# An antibody against a Dyadobacter DUF4406 protein

A lysine stands in a loop of this target, a DUF4406 domain-containing protein from Dyadobacter, within reach of two heavy-chain loops of an antibody Fv. All structures and outcomes here are computed, so each verdict on binding is a prediction rather than a measurement.

Target sequence: MKKIYISGKITGVPIEQARAKFAEAERILMCSGMDPVNPMKNGLPETASWKEHMVEDIEMLLDCQAILMLSCWRTSKGAKIKKAIAEQMGMEILTFKERNIDQKNSGAIRQS

Starting antibody: VH: QVQLVQSGAEVKKPGSSVKVSCKASGGTFSDDSIIWVRQAPGQGLEWMGRIWNVNGIANYAQKFQGRVTITADKSTTTAYMELSSLRSEDTAVYYCARHRRENYTYALEDWGQGTLVTVSS VL: DIQMTQSPSTLSASVGDRVTITCRASQSVGLLLAWYQQKPGKAPKLLIYKASKLQSGVPSRFSGSGSGTEFTLTISSLQPDDFATYYCQQSFSLPWTFGQGTKLEIK

Structure prediction before any mutation:
């Protein structure tokens, strides 16, 4: 029952679609007895720069024991960077296939 | 400026149940979790359980599993804790507390005033 | 469950003294450790979160340090208002267990 950082593409995705995708991941983790950490709830305004988001999100990631890679991560520079940080910190790297999280595309999520 | 107001003190008989309410005002209820903590007379703090207000999913300490039920009502911004099969060792002050999910502090920022539950034969 | 052990259980000190309270975790909790102050008949009050971050409105004489399994709360110069019971709490893993408390008494 660990803190799990949810990582995936936010930039270049319609904001409500991204919110829904991250919220569904949250719900699945909560049902599994985990503590989700959702970067879309980092407290920054929508107008915040990519740099501002990365700084806040990395702080949030470093408080976690594991990272959950959503299916869209491979097309996201930010998600790739966070995955690399998690690997160097020895965090568990999770996908939906491993946890049966997010039935949409969960079987297609690739490991880092 | 979140304020948590709990229901009043209760005196209960062994074997009965108690339901304590925790009404939140100010701030955003739906994105928070409410945590229940108790304190027996002269004792320390004991974590009982947590509810995610957004969807009503709850987690309980193993000690209370099967006796405690925690719920939340978003429309009234109120959380509830019900403890069944009461015994004298359940005499305690019961607190609700808010864990804020935005700007993650990982701490209990706001506390209710506490509700004394006395279980006596 | 992660066990949290505080020392000392009771501490006597005078106004103006510097005091430290120690909290040990049975396994690493990273930086996810909070400190609370509780006065008789009142709810606990958050002082420190994430081991060392001061909660808004808390006087700067309070400080926290540590990581992993060992943490300290320091009060640099005791004030009359500081005589209370102090609790640590880990938020790394459910259940978010508390230490047994340290009662700080006036000497």
């Amino acid at each position: 029952m660990k803190k799990i950082y949810i990582s995936g593409k936010i930039t270049g995705v319609p904001i409500e679609q991204a919110r829904a995708k991250f919220a569904e991941a949250e719900r699945i983790l909560m049902c599994s007895g985990m503590d989700p950490v959702n970067p879309m709830k980092n407290g920054l305004p929508e107008t915040a720069s990519w740099k501002e988001h990365m700084v806040e999100d990395i702080e949030m990631l470093l408080d976690c024991q594991a990272i959950l890679m959503l299916s869209c991560w491979r097309t996201s520079k930010g998600a790739k960077i966070k995955k690399a940080i998690a690997e160097q910190m020895g965090m568990e790297i999770l996908t939906f296939k491993e946890r049966n999280i997010d039935q949409k595309n969960s079987g297609a999520i690739r490991q880092s | 400026q979140v304020q948590l107001v709990q229901s009043g003190a209760e005196v209960k008989k062994p074997g009965s149940s108690v339901k304590v309410s925790c009404k939140a005002s100010g701030g955003t209820f739906s994105d928070d979790s409410i945590i229940w903590v108790r304190q027996a007379p002269g004792q320390g703090l004991e974590w009982m359980g947590r509810i995610w207000n957004v969807n009503g999913i709850a987690n309980y300490a193993q000690k209370f599993q099967g006796r405690v039920t925690i719920t939340a009502d978003k429309s009234t911004t109120t959380a509830y804790m019900e403890l069944s099969s009461l015994r004298s060792e359940d005499t305690a002050v019961y607190y609700c507390a808010r864990h804020r999910r935005e700007n993650y502090t990982y701490a209990l920022e706001d506390w209710g005033q506490g509700t004394l539950v006395t279980v006596s034969s | 469950d992660i066990q949290m052990t505080q020392s000392p259980s009771t501490l006597s000190a005078s106004v103006g003294d510097r005091v430290t309270i120690t909290c040990r975790a049975s396994q690493s909790v990273g930086l996810l450790l909070a400190w609370y102050q509780q006065k008789p008949g009142k709810a606990p009050k958050l002082l420190i979160y994430k081991a060392s971050k001061l909660q808004s409105g808390v006087p700067s004489r309070f400080s926290g340090s540590g990581s992993g399994t060992e943490f300290t709360l320091t009060i640099s110069s005791l004030q009359p208002d500081d005589f209370a019971t102090y609790y640590c709490q880990q938020s790394f893993s459910l259940p978010w267990t508390f230490g047994q408390g340290t009662k700080l008494e006036i000497k």

Numbering runs sequentially along each chain. That lysine is target Lys41, and the site also includes Met30 and several acidic residues on helices, Lys3 and Asp35 on strands, and the N-terminal Met1. Each trial is compared with the working design, the best so far, which is initially the starting antibody.

## The heavy-chain loops and their surroundings

Trial 1. What follows from heavy-chain Asp31Gly + Tyr104Asp?

Prediction: Affinity decreases sharply, and no reliable pose emerges. Asp31 in CDR-H1 formed a salt bridge with target Lys41, while Tyr104 in CDR-H3 lay against target Val37 and Met60 and hydrogen-bonded to the Asn38 backbone. Glycine removes a charge and aspartate brings one to a nonpolar patch, so either could be responsible.

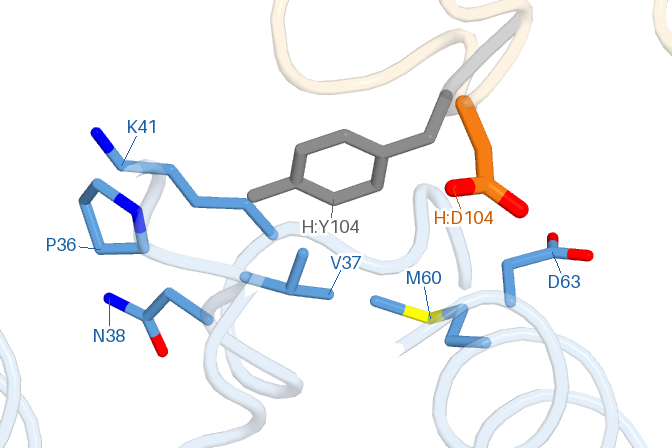
Heavy-chain Tyr104Asp is overlaid on the earlier pose near target Val37, Asn38 and Met60, with the old side chain gray, the new one orange and target residues blue. The close-ups each come from a single predicted structure, whose polar contacts are dashed; the description keeps to bonds found in a majority of the models.

Trial 2. How does heavy-chain Ile57Asp + Arg101Tyr fare?

Prediction: Affinity falls steeply, with no dependable model of the complex. Ile57 in CDR-H2 rested on target Met30 and Cys31, which probably suit a carboxylate poorly. Tyrosine at 101 in CDR-H3 removes a positive charge near target Lys41, but also gives up the salt bridge to Glu26.

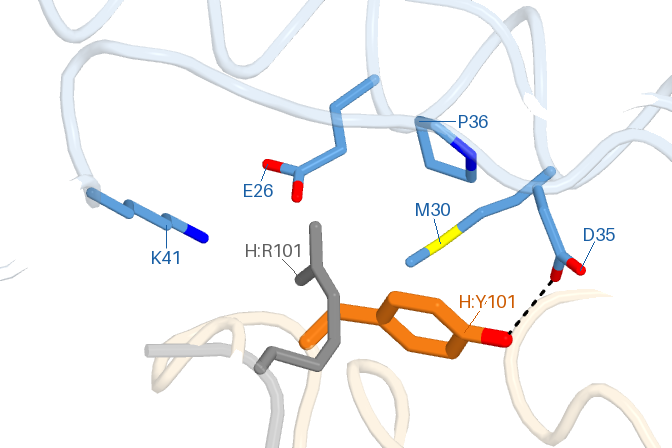
Heavy-chain Arg101Tyr is shown near target Glu26 and Lys41.

Trial 3. What about heavy-chain Asn59Arg + Tyr106Phe?

Prediction: A large decrease in affinity comes with an uncertain pose. Asn59 in CDR-H2 had no stable contact, and Tyr106 in CDR-H3 leaned on target Lys3 and Asp63. The bulky arginine or the missing hydroxyl could be at fault.

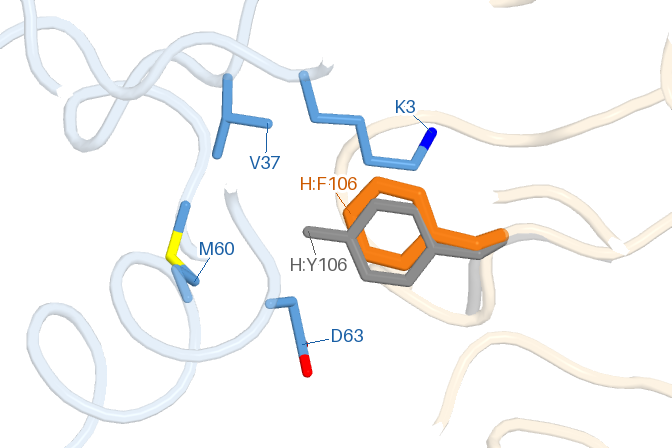
Heavy-chain Tyr106Phe is overlaid on the earlier pose beside target Lys3 and Asp63.

## Both flanks of the site

Trial 4. What does light-chain Leu32Lys + Leu94Arg do?

Prediction: Affinity decreases greatly, and the antibody cannot be placed with confidence. Leu32 in CDR-L1 touched target Lys3 and Asp63, and Leu94 in CDR-L3 touched target Met1. Both nonpolar side chains become cations near the target's positive Lys3, which may be unfavorable.

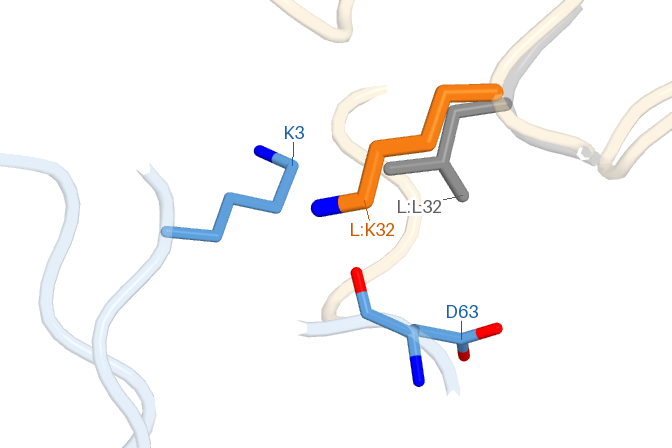
Light-chain Leu32Lys is overlaid on the earlier pose beside target Lys3 and Asp63.

Trial 5. What is the effect of heavy-chain Ile57Val?

Prediction: Affinity increases, and the mutation joins the working design. Valine, one carbon smaller, only grazes target Met30 and Cys31, while heavy-chain Asn103 gains a backbone hydrogen bond with target Lys41. The smaller nonpolar group may let the antibody settle differently.

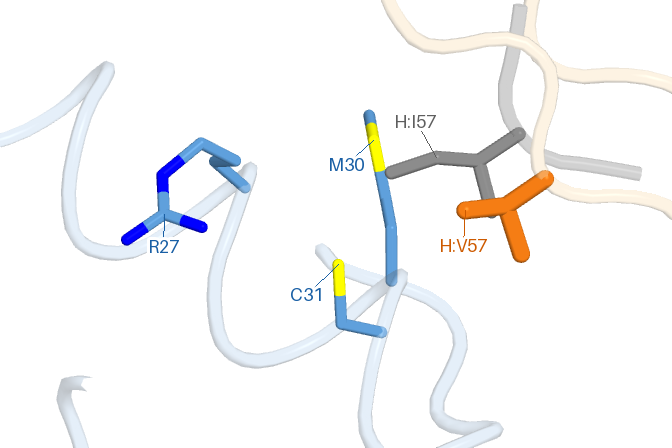
Heavy-chain Ile57Val is shown beside target Met30 and Cys31.

Trial 6. How does light-chain Ser91Tyr + Leu94Phe compare?

Prediction: Affinity decreases sharply. In CDR-L3, Phe94 keeps contact with target Met1, adds a backbone hydrogen bond to it and reaches Asp35, but position 91 loses its backbone bond to target Lys3. CDR-H3 also loses contacts with target Asn38 and Lys41, suggesting that the added bulk disturbs the wider fit.

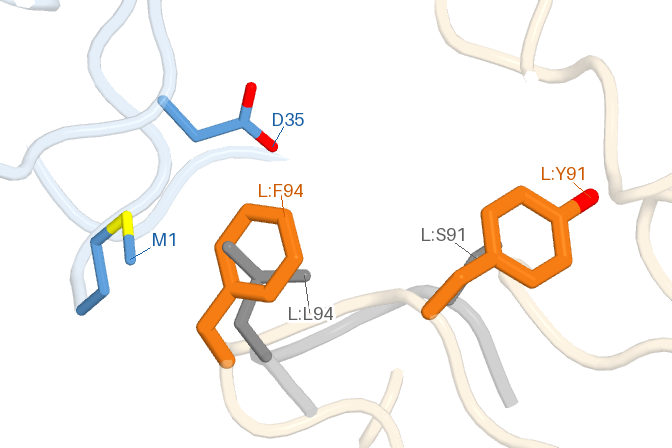
Light-chain Ser91Tyr + Leu94Phe is shown with target Met1 and Asp35.

Trial 7. And light-chain Lys50Asn + Ser91Glu?

Prediction: Affinity drops heavily, leaving no trustworthy pose. Lys50 in CDR-L2 paired with target Glu59, a salt bridge that asparagine cannot make. Glutamate replaces the small serine whose backbone bonded to target Lys3. Together they make the light chain more negative opposite an acidic helix, a plausible penalty.

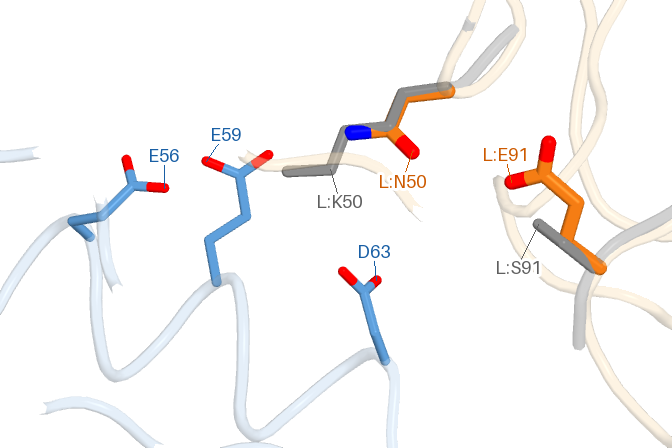
Light-chain Lys50Asn + Ser91Glu is overlaid on the earlier pose near target Glu59 and Asp63.

## Around the target's Met30

Trial 8. What happens with heavy-chain Ser33Tyr + Asn103Gly?

Prediction: Affinity increases, and both mutations are kept. Ser33 in CDR-H1 had no lasting contact, whereas tyrosine reaches target Met30. Gly103 in CDR-H3 retains the bond to target Lys41, which needs only backbone atoms. Aromatic packing against methionine may help, although the mutations are not tested separately.

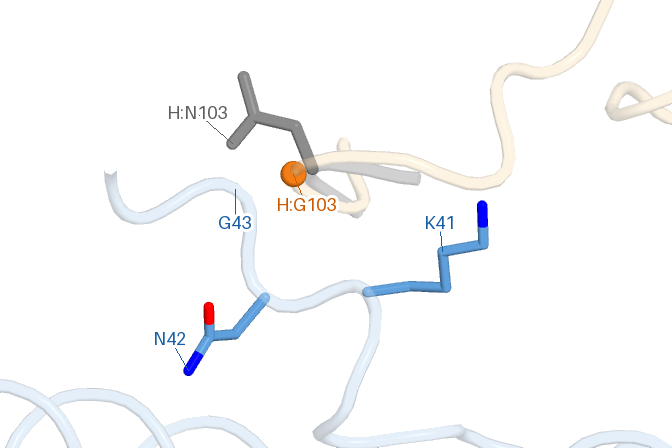
Heavy-chain Asn103Gly is shown beside target Lys41, Asn42 and Gly43.

Trial 9. What comes of heavy-chain Trp52Leu + light-chain Gly30Arg + Leu31Ser?

Prediction: Affinity rises, so all three are carried forward. Trp52 in CDR-H2 spanned target Ala23, Glu26, Arg27 and Met30, while leucine keeps only Met30. In CDR-L1, position 31 has no steady contact either way, but Arg30 makes new hydrogen bonds to the backbone of target Leu62 and Cys64. Carbonyls at a helix end suit arginine, which could account for part of the gain.

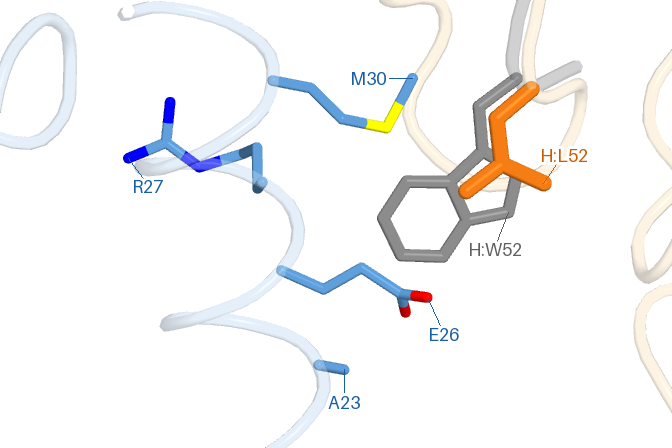
Heavy-chain Trp52Leu is shown against target Ala23, Glu26, Arg27 and Met30.

Trial 10. Where does heavy-chain Tyr33Leu + light-chain Phe92Trp lead?

Prediction: The result is a large decrease in affinity. Leu33 loses the tyrosine's contact with target Met30. In CDR-L3, Trp92 extends from target Gln65 to Lys3, Asp63 and Cys64, but the pose shifts and heavy-chain Arg50 loses its salt bridge to target Asp35. The local gains apparently cannot compensate.

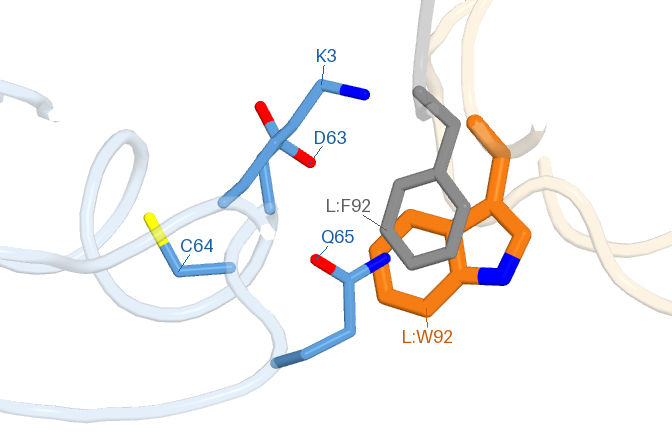
Light-chain Phe92Trp is shown among target Lys3, Asp63, Cys64 and Gln65.

Trial 11. How does heavy-chain Leu52Met + light-chain Ser93Asp perform?

Prediction: Affinity decreases. Met52 still meets target Met30, but Asp93 in CDR-L3 lacks the serine's hydrogen bond to the target Met1 backbone, perhaps because a carboxylate cannot donate one. The antibody moves, and heavy-chain Asp31 and Tyr33 part from target Lys41 and Met30, respectively.

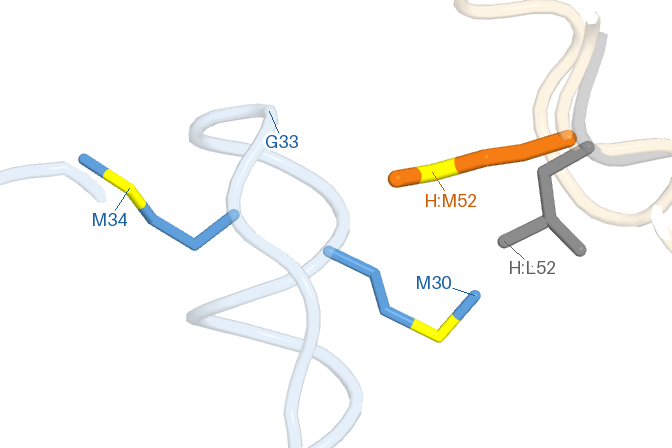
Heavy-chain Leu52Met is shown near target Met30, with the old binder overlaid on the new pose.

## The acidic residues and their neighbors

Trial 12. What does light-chain Leu32Arg + Lys53Asn bring?

Prediction: Affinity decreases markedly. Arg32 trades packing on target Lys3 and Asp63 for salt bridges with Glu59 and Asp63, while position 53 in CDR-L2 loses a faint touch on Glu59. The pose shifts, breaking the heavy chain's salt bridges to target Lys41 and Asp35. New ion pairs may thus come at the expense of existing ones.

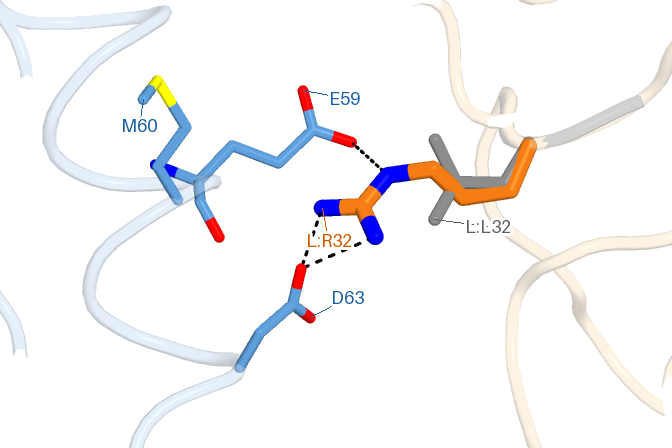
Light-chain Leu32Arg is shown near target Glu59 and Asp63, with the old binder overlaid on the new pose.

Trial 13. What about heavy-chain Asn59Val + Arg101Asn + light-chain Phe92Thr?

Prediction: Affinity falls a long way, and no convincing pose remains. By now Asn59 touches target Met1 and hydrogen-bonds to the Met30 backbone, which valine's side chain cannot do. Asn101 forfeits the charge that paired with target Glu26, and Thr92 removes the ring that lay on target Gln65. Any of these could matter.

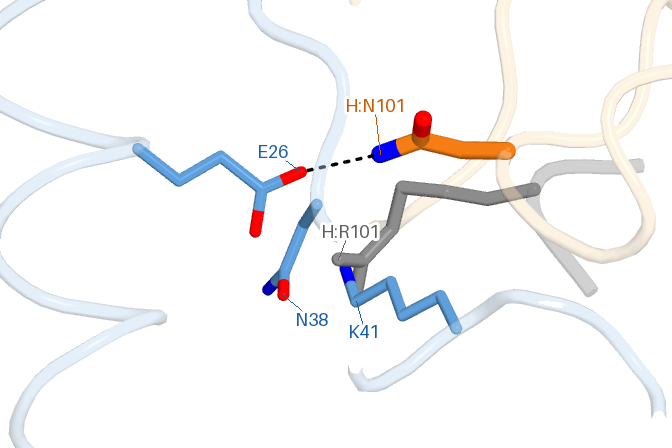
Heavy-chain Arg101Asn is shown near target Glu26, Asn38 and Lys41.

Trial 14. What is the outcome of heavy-chain Arg50Val?

Prediction: This single mutation greatly decreases affinity. Arg50 in CDR-H2 formed a salt bridge with target Asp35, whereas the short, neutral valine makes no stable contact. Heavy-chain Tyr33 now hydrogen-bonds to Asp35, but Asn59 loses its hold on target Met1 and Met30. The arginine appears to anchor this region.

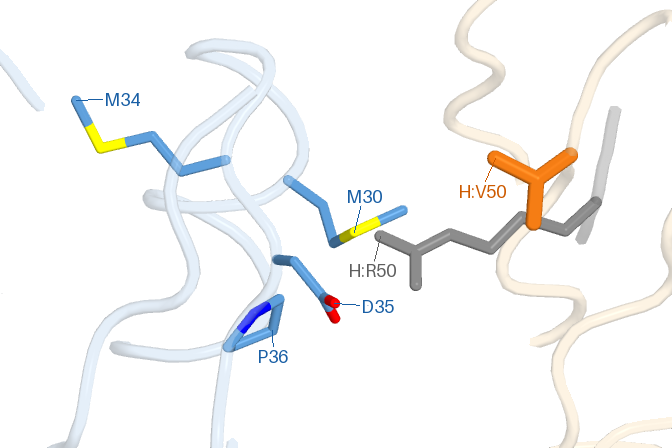
Heavy-chain Arg50Val is shown near target Met30 and Asp35.

Trial 15. How does light-chain Leu32Met + Leu94Phe turn out?

Prediction: Affinity decreases. Met32 still lies against target Lys3 and Asp63, Phe94 keeps the leucine's contacts with target Met1 and Asp35, and light-chain Lys53 regains a salt bridge to target Glu59. The contacts do not explain the decline.

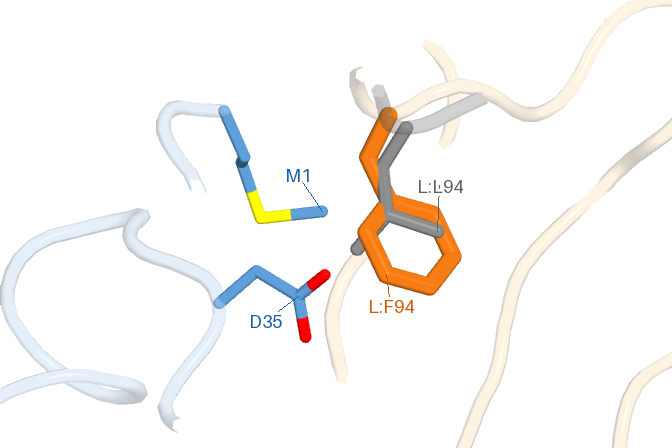
Light-chain Leu94Phe is shown beside target Met1 and Asp35.

## The CDR-H2 loop

Trial 16. What follows from heavy-chain Asn53Pro + Val54Ser?

Prediction: Affinity increases, and both mutations are adopted. Neither position steadily touches the target before or after, and heavy-chain Glu102 loses a salt bridge to target Lys41. Proline might stiffen the loop and serine might suit an exposed position, but the contacts offer no explanation.

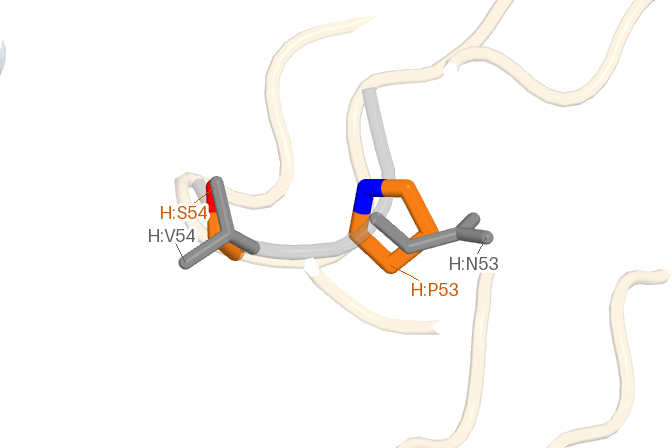
Heavy-chain Asn53Pro + Val54Ser is shown with no target residue close enough to draw.

## What the target wants

The best design combines heavy-chain Ser33Tyr + Trp52Leu + Asn53Pro + Val54Ser + Ile57Val + Asn103Gly with light-chain Gly30Arg + Leu31Ser. Its predicted affinity is far above that of the start, and its interface is modelled with confidence.

Final antibody: VH: QVQLVQSGAEVKKPGSSVKVSCKASGGTFSDDYIIWVRQAPGQGLEWMGRILPSNGVANYAQKFQGRVTITADKSTTTAYMELSSLRSEDTAVYYCARHRREGYTYALEDWGQGTLVTVSS VL: DIQMTQSPSTLSASVGDRVTITCRASQSVRSLLAWYQQKPGKAPKLLIYKASKLQSGVPSRFSGSGSGTEFTLTISSLQPDDFATYYCQQSFSLPWTFGQGTKLEIK

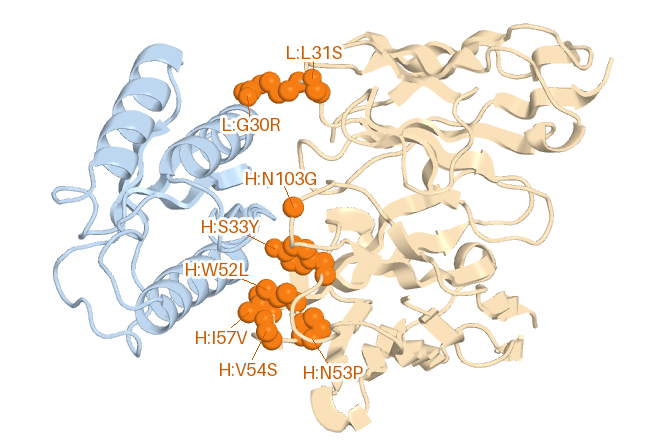
The final complex shows the target in pale blue, the antibody in pale orange and the side chains that differ from the start as orange spheres.

On the heavy chain, the predictions favor Arg50 opposite target Asp35, the clearest requirement because it is tested alone. They also favor aromatic Tyr33 and modest aliphatic residues at 52 and 57 around target Met30, with Asn59 bonding to its backbone. Asp31 and the Gly103 backbone hold target Lys41, Arg101 pairs with Glu26, and Tyr104 covers Val37 and Met60.

On the light chain, the predictions favor Arg30 at the target's Leu62 and Cys64 backbone, leucines at 32 and 94, small serines at 91 and 93, and Phe92 against target Gln65.

They argue against placing charges at nonpolar contacts, enlarging CDR-L3 side chains and gaining local contacts at the cost of the overall pose. Most of these preferences come from combined mutations, so they are less certain for any one residue.